# Fitting a nanobody to a strand and helices of SecB

How can one binder satisfy an exposed strand, whose backbone offers hydrogen bonds, and neighbouring helices that mix greasy side chains with charged ones? That is the problem at this site on the protein-export protein SecB from *Paramagnetospirillum magneticum*. Our binder is a nanobody of 125 residues. No experiments stand behind these structures or binding outcomes; all are predictions.

Target sequence: MTDAQTPSEDLPQLQVNMQYIKDLSFEIPGAPHSFIEMQGKNPEIPIHVDVNVGNVGANAYEVVLHLKIEALLDGKALFILELAYAGVFTLNLPEEQIHPVLLIECPRLLFPFARNIVADMTRDGGLPPLLLQPLDFVELYRARAAEMNAQQGQA

Starting binder: AVQLQASGGGFVQPGGSLRLSCAASGFTFGLNMMGWFRQAPGKEREFVSAIWTSDGFTYYADSVKGRFTISRDNSKNTVYLQMNSLRAEDTATYYCAAADYASSYPGREEKYDYWGQGTQVTVSS

Co-folded model of the target and the binder:
């Protein structure tokens, strides 16, 4: 039996136990006219990213990568896609490393799968497939803190 | 069931300080985030501060940044809000909240699963 209070060299520092779509929604509110309206145009595609983390067992965590994608032309939504893509991870790490791994490494591991789901959903929706650029989760971690402070200060 | 008890409110002069406490009771193994909101009469409840319980990462509303400090003591399942340089605008009922899931958007009320009854802070002019 390994020492449960310290990381063991015999156990992986990070283990992916499972991955799944926790929630997915997709709509094109102005169809069919929106397909005509977007022809030859480049809509804005803001992407809202949120990471939620819950402890679901001894050293086991559910990490949920939330993506909300709203394609906008002149402020009007052409399509809306919301995805909650999740994984359950076991961490065998010192306590001070748990938070950065859960917010940076775990969503980085989930992102390629979420990116493919987004591309497939837009393609099946009759749109050019949306291929998300890689995200810098270190930068998103810092931007999350700054963005939250700014939003609360303006309310 | 998780219960939150907020305390430490009171009357204070402008420029003064108060320290609020929020103790969580019940099973708290799954609590990953705790935070503070406030509501002045006739206004909507607004975010003040939050902390991730695992490593102490903190968030602050711009209106309190530099004046308020959130901290935690995991051995006591308690978070604290040290409020310095208090202003009349800080007068409100302060509510403690907690969530099973920590969020990178802790200012949204829907992210919190449990709410305390609140403690009154009054900054007299």
């Amino acid at each position: 039996m390994t020492d449960a209070q310290t990381p063991s060299e015999d156990l992986p520092q990070l283990q992916v136990n499972m991955q799944y779509i926790k929630d997915l929604s997709f709509e094109i509110p102005g169809a069919p006219h929106s397909f005509i309206e977007m022809q030859g145009k480049n809509p804005e595609i803001p992407i809202h990213v949120d990471v939620n983390v819950g402890n679901v067992g001894a050293n086991a965590y559910e990490v949920v990568l939330h993506l909300k994608i709203e394609a906008l032309l002149d402020g009007k939504a052409l399509f809306i896609l919301e995805l909650a893509y999740a994984g359950v991870f076991t961490l065998n790490l010192p306590e001070e490393q748990i938070h950065p791994v859960l917010l940076i490494e775990c969503p980085r591991l989930l992102f390629p799968f979420a990116r493919n789901i987004v591309a497939d959903m837009t393609r099946d929706g009759g749109l050019p497939p949306l291929l998300l650029q890689p995200l810098d989760f270190v930068e998103l971690y810092r931007a999350r803190a700054a963005e939250m402070n700014a939003q609360q200060g303006q309310a | 069931a998780v219960q939150l008890q907020a305390s430490g409110g009171g009357f204070v002069q402008p420029g003064g300080s108060l320290r609020l406490s929020c103790a969580a009771s019940g099973f708290t193994f799954g609590l990953n985030m705790m935070g503070w909101f406030r509501q002045a009469p006739g206004k909507e409840r607004e975010f003040v501060s939050a902390i991730w319980t695992s490593d102490g990462f903190t968030y602050y509303a711009d209106s309190v940044k530099g004046r308020f400090t959130i901290s935690r003591d995991n051995s006591k399942n308690t978070v604290y809000l040290q409020m310095n340089s208090l202003r009349a605008e800080d007068t409100a009922t302060y509510y403690c909240a907690a969530a099973d899931y920590a969020s990178s958007y802790p200012g949204r009320e829907e992210k919190y699963d449990y709410w305390g009854q609140g403690t009154q802070v009054t900054v007299s002019s």

Numbering runs sequentially along each chain, without an antibody scheme. At the start, the binder's CDR3 loop pairs with a target strand, binder A102 and S104 making backbone hydrogen bonds to target V53 and V51. The CDR2 loop gathers around the target's helical H99. Each variant edits the incumbent, the best binder so far, and is judged against it.

## CDR2 and CDR3 across the site

Problem: True or false: F57Q with K111Y would boost the binder's predicted affinity.

Solution: False; predicted affinity drops sharply. In the incumbent, CDR2's F57 rests against target H99 and Y141, while CDR3's K111 forms a salt bridge with target D50. The variant gives up both that ring and that positive charge, and cannot be placed reliably on SecB. Either edit could be responsible, and neither is kept.

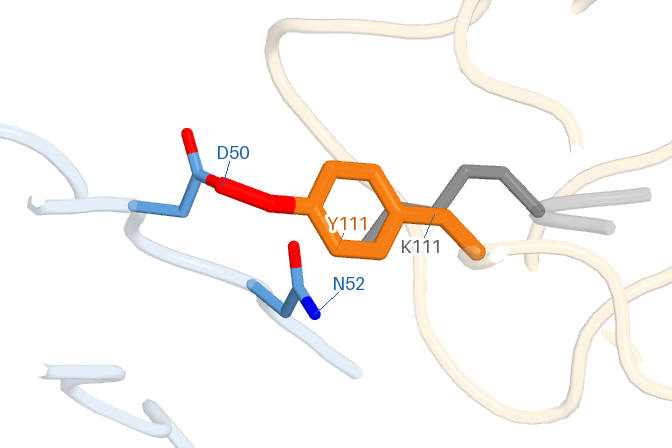
K111Y beside target D50 and N52, with the old side chain gray, the new one orange and target residues blue. In every panel, a dashed line is a polar contact in that particular model; some don't hold up in repeat predictions, and the text doesn't count them.

Problem: After S54H, how well does this binder bind?

Solution: About as well as before, by prediction. CDR2's serine only grazes target E95, whereas the larger histidine lies against it. Elsewhere, added packing on target V51 and V53 accompanies lost hydrogen bonds to target R144 and N149. Gains and losses may cancel, and the incumbent stays.

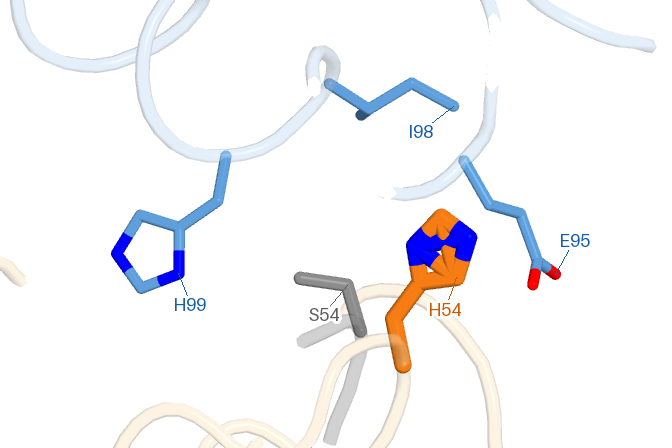
S54H with target E95, I98 and H99.

Problem: Is the variant with D55W and S104G predicted to bind more strongly?

Solution: No, it appears to bind far more weakly. Binder D55 hydrogen-bonds to target H99, and binder S104 to target D50 and V51; their replacements have no dependable modelled position. Tryptophan might crowd the helix, or glycine might loosen the strand-pairing loop, but we cannot separate the two. Both are dropped.

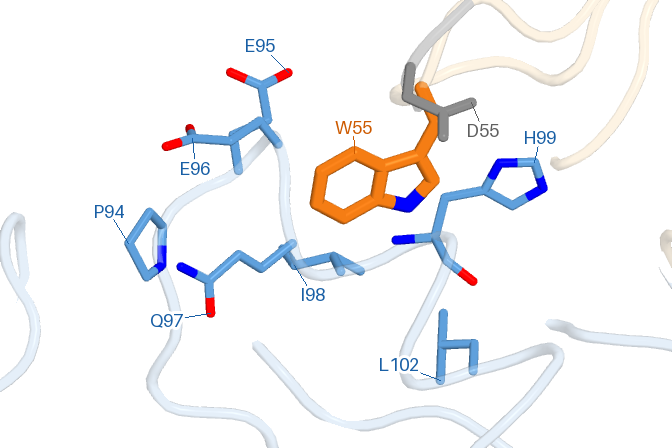
D55W, laid onto the incumbent's pose, near target E95, I98, H99 and L102.

Problem: Is F57D with Y105K harmful or helpful?

Solution: Very harmful to predicted binding. Besides removing F57's ring, this variant removes a CDR3 tyrosine that lies against target D50 and M148 and hydrogen-bonds to target R144 and E147. No convincing complex emerges. Charges may be costly where aromatic rings sit, though the blame cannot be divided. We keep the starting design.

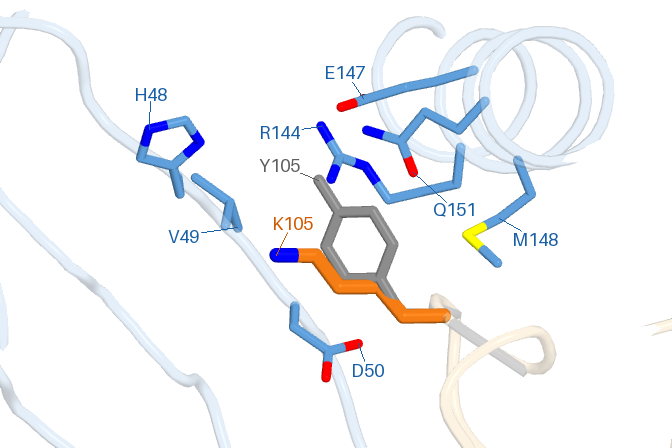
Y105K, overlaid on the incumbent's pose, among target D50, R144, E147 and M148.

## The face of the target strand

Problem: True or false: Y101L would raise the computed affinity.

Solution: False; computed affinity goes down steeply. CDR3's Y101 spreads across target N52, V53 and G54, and both touches and hydrogen-bonds to target E62. Leucine is hydrophobic but has neither a flat ring nor a hydroxyl. Its placement is uncertain, and the edit is discarded.

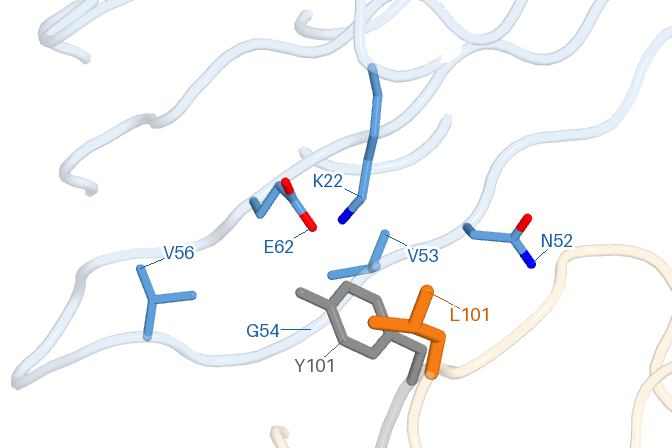
Y101L with target N52, V53, G54 and E62.

Problem: After Y101N, how well does the nanobody bind?

Solution: Less well than before, the prediction says, though the loss is smaller than with leucine. Asparagine can form hydrogen bonds but is much shorter than tyrosine, and again the bound arrangement is unresolved. Together, these variants suggest that the strand rewards a broad ring and a polar tip in combination. Binder Y101 stays.

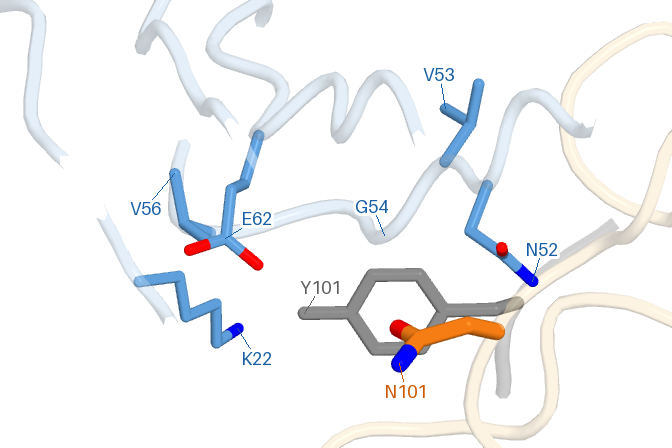
Y101N with target K22, N52, V53 and E62.

## Around target H99 and D50

Problem: Is the F57T variant predicted to bind the target more strongly?

Solution: Yes, it appears to, and it becomes the incumbent. Threonine gives up the contact with target Y141, but stays against target H99 and adds a hydrogen bond to it. The whole binder also shifts, letting CDR1's N32 bond to the backbone of target N55. The gain may come from these polar contacts or from the new seating generally.

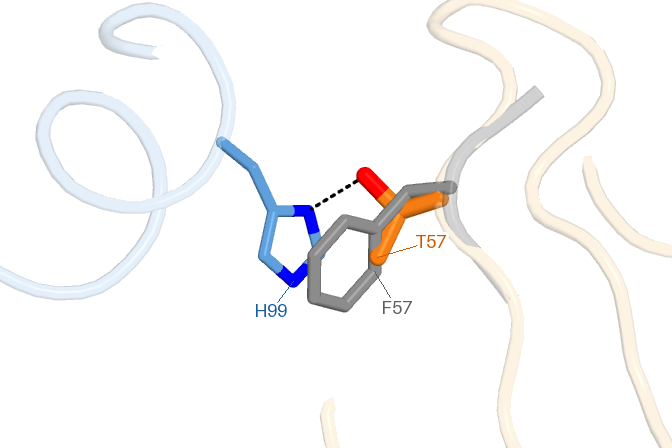
F57T beside target H99, with the previous binder laid onto the variant's pose.

Problem: Is S103K harmful or helpful?

Solution: Severely harmful, by prediction. CDR3's S103, which starts out hydrogen-bonded to target D50 and N52, now only brushes that strand. A long, charged lysine might disrupt the backbone pairing on either side, but there is no trustworthy pose to confirm this. The incumbent stands.

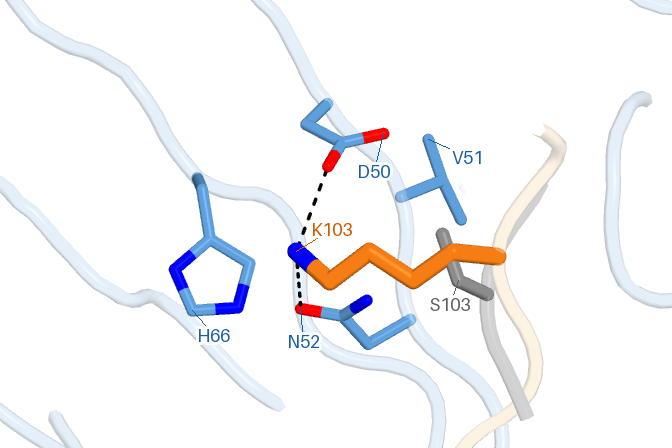
S103K with target D50, V51, N52 and H66.

Problem: True or false: Y105K alone would boost predicted affinity.

Solution: False; predicted affinity falls a long way, and the edit is rejected. The incumbent's tyrosine lies against target D50, R144 and E147, hydrogen-bonding to the arginine. Lysine might seem suited to the two acids, yet the variant finds no well-defined fit. Repulsion from target R144 is one possible reason.

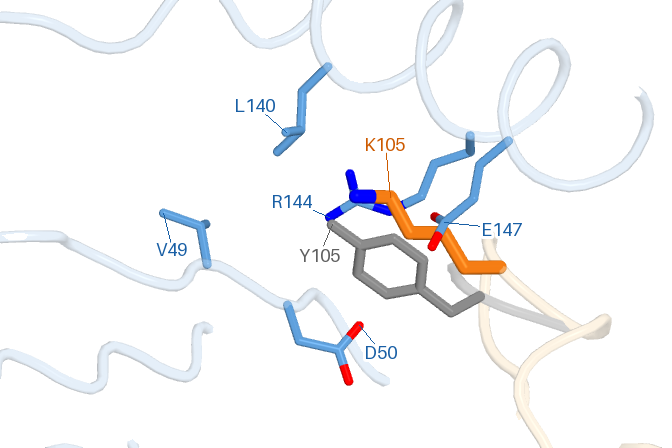
Y105K, superimposed on the incumbent's pose, near target D50, R144 and E147.

Problem: After Y105N, how well does this binder bind?

Solution: It is expected to bind about as well as before. Asparagine loses the bond to target R144 but touches target D50 and M148. The binder shifts, trading contacts made by its N32 for others made by its L31. So the ring seems dispensable, and lysine's trouble more likely lies in its charge or length. The incumbent keeps tyrosine.

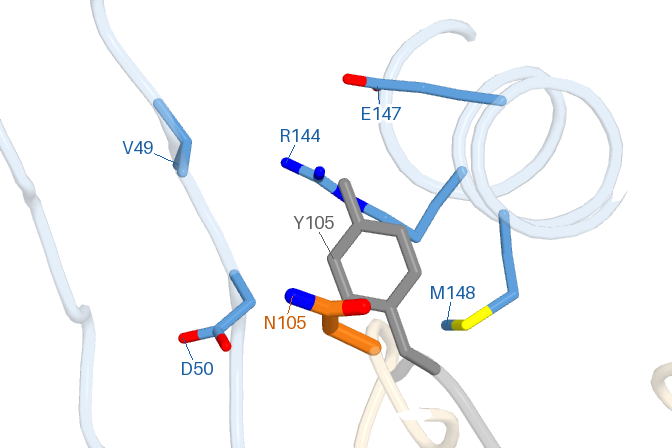
Y105N with target D50, R144 and M148.

Problem: Is the S103A variant predicted to bind more strongly?

Solution: No, it appears to bind much more weakly. Alanine removes only a hydroxyl, yet the complex can no longer be modelled with confidence. Bulk therefore cannot explain both results at this position, and serine's faint contacts explain neither. Perhaps its hydroxyl helps shape the loop. Serine is retained.

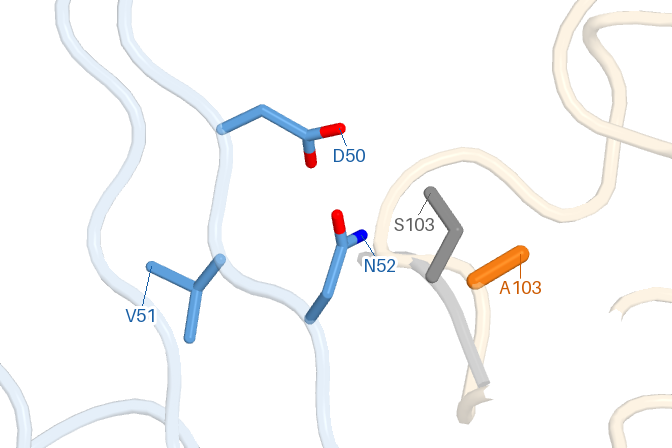
S103A, laid onto the incumbent's pose, beside target D50, V51 and N52.

## The helices and their junction with the strand

Problem: Is D55E harmful or helpful?

Solution: Helpful to predicted binding, so it joins F57T in the incumbent. Glutamate preserves this CDR2 position's charge and its hydrogen bond to target H99, while its packing moves from that histidine to target I98. The extra methylene may give a more comfortable reach. Binder S54 also meets target N55, although binder Y105 loses its bond to target R144.

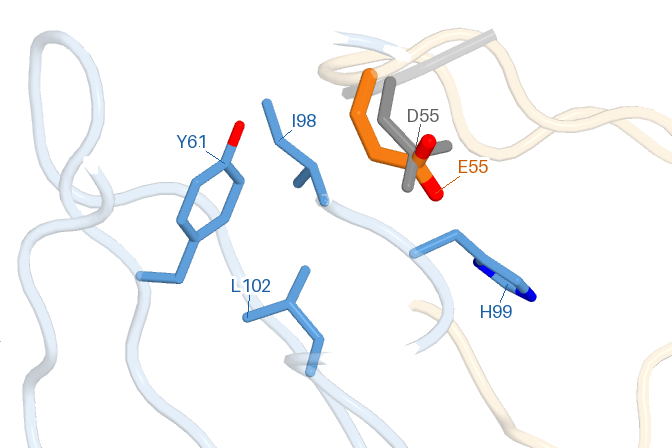
D55E with target Y61, I98, H99 and L102.

Problem: True or false: Y59F would increase modelled affinity.

Solution: False; modelled affinity plunges. CDR2's Y59 leans on target M148 and hydrogen-bonds to target H99. Phenylalanine keeps the ring without the hydroxyl, and the variant has no reliable docked position. That bond probably helps seat the loop. We keep tyrosine.

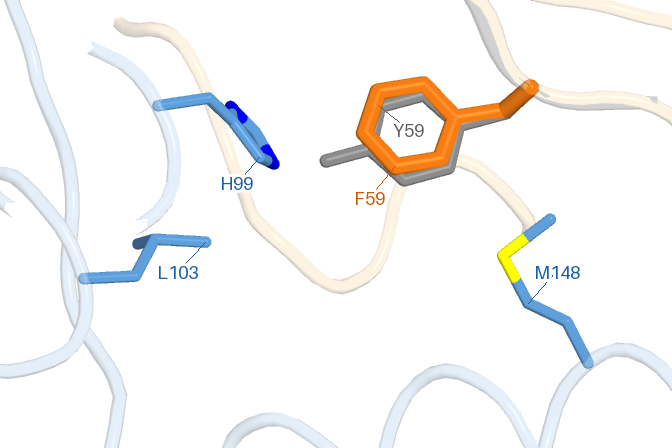
Y59F, overlaid on the incumbent's pose, with target H99, L103 and M148.

Problem: After T57F and S104I together, how well does the binder bind?

Solution: Far better than before, by prediction, and both edits enter the incumbent. Isoleucine sacrifices serine's hydrogen bonds to target D50 and R144, keeps the backbone pairing, and nestles against target V51, L103 and L140. A branched hydrocarbon plausibly suits that greasy patch. The restored F57 covers target I98 and H99, binder W52 reaches target L102, and binder E55 switches its hydrogen bond to target Y61. Neither edit can claim the gain alone.

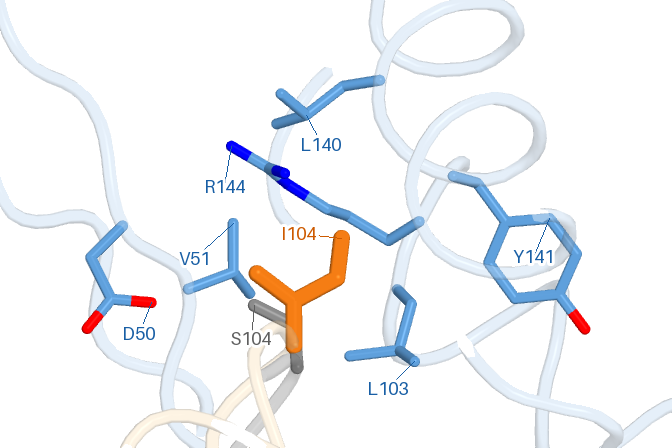
S104I with target D50, V51, L103, L140 and R144.

Problem: In this new setting, is the Y59F variant predicted to bind more strongly?

Solution: No, it appears to bind far more weakly, and the incumbent stays. This time we can inspect a pose: phenylalanine lies against target R144 and M148, having lost tyrosine's packing and hydrogen bond with target H99. Binder W52 also leaves target L102, and binder E55 loses its bond to target Y61. The hydroxyl seems to help position much of CDR2.

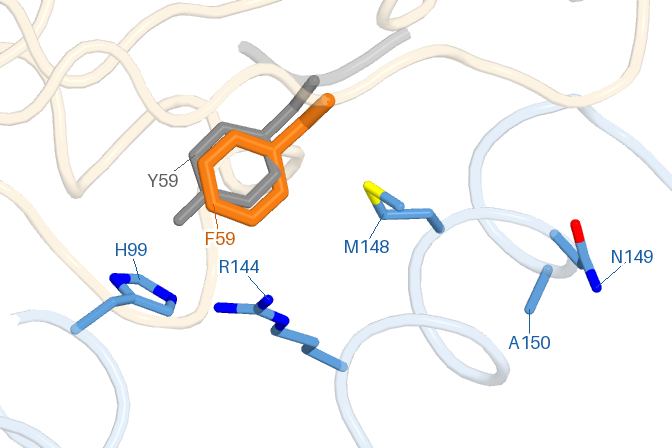
Y59F with target H99, R144 and M148.

## The whole interface

The best design overall differs from the start by D55E and S104I, position 57 having returned to phenylalanine. It is predicted to bind far better, with a confidently modelled interface.

Final binder: AVQLQASGGGFVQPGGSLRLSCAASGFTFGLNMMGWFRQAPGKEREFVSAIWTSEGFTYYADSVKGRFTISRDNSKNTVYLQMNSLRAEDTATYYCAAADYASIYPGREEKYDYWGQGTQVTVSS

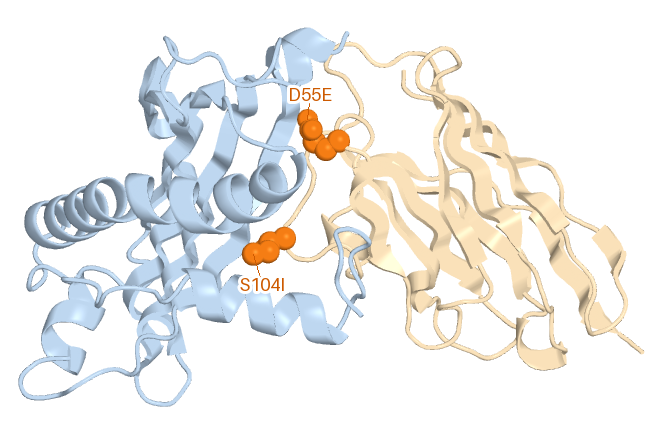
The final complex, with the target pale blue, the binder pale orange and the side chains changed by D55E and S104I as orange spheres.

So what does SecB want? Along its strand, the predictions favor backbone pairing through binder positions 102 and 104, with tyrosine at 101 and serine at 103. At 104 they favor hydrophobic isoleucine facing target V51, L103 and L140, at least alongside binder F57.

Against the helices, they favor a binder tyrosine at 59 bonded to target H99 and the longer acid, glutamate, at 55. Position 57 accommodates threonine or phenylalanine, depending on context. Binder W52's packing and binder K111's salt bridge persist, though neither is tested alone.

The predictions argue against removing the binder's hydroxyl at 59 or 103, shrinking the ring at 101 to leucine or asparagine, and putting lysine at 103 or 105; at 105, neutral tyrosine and asparagine serve about equally well.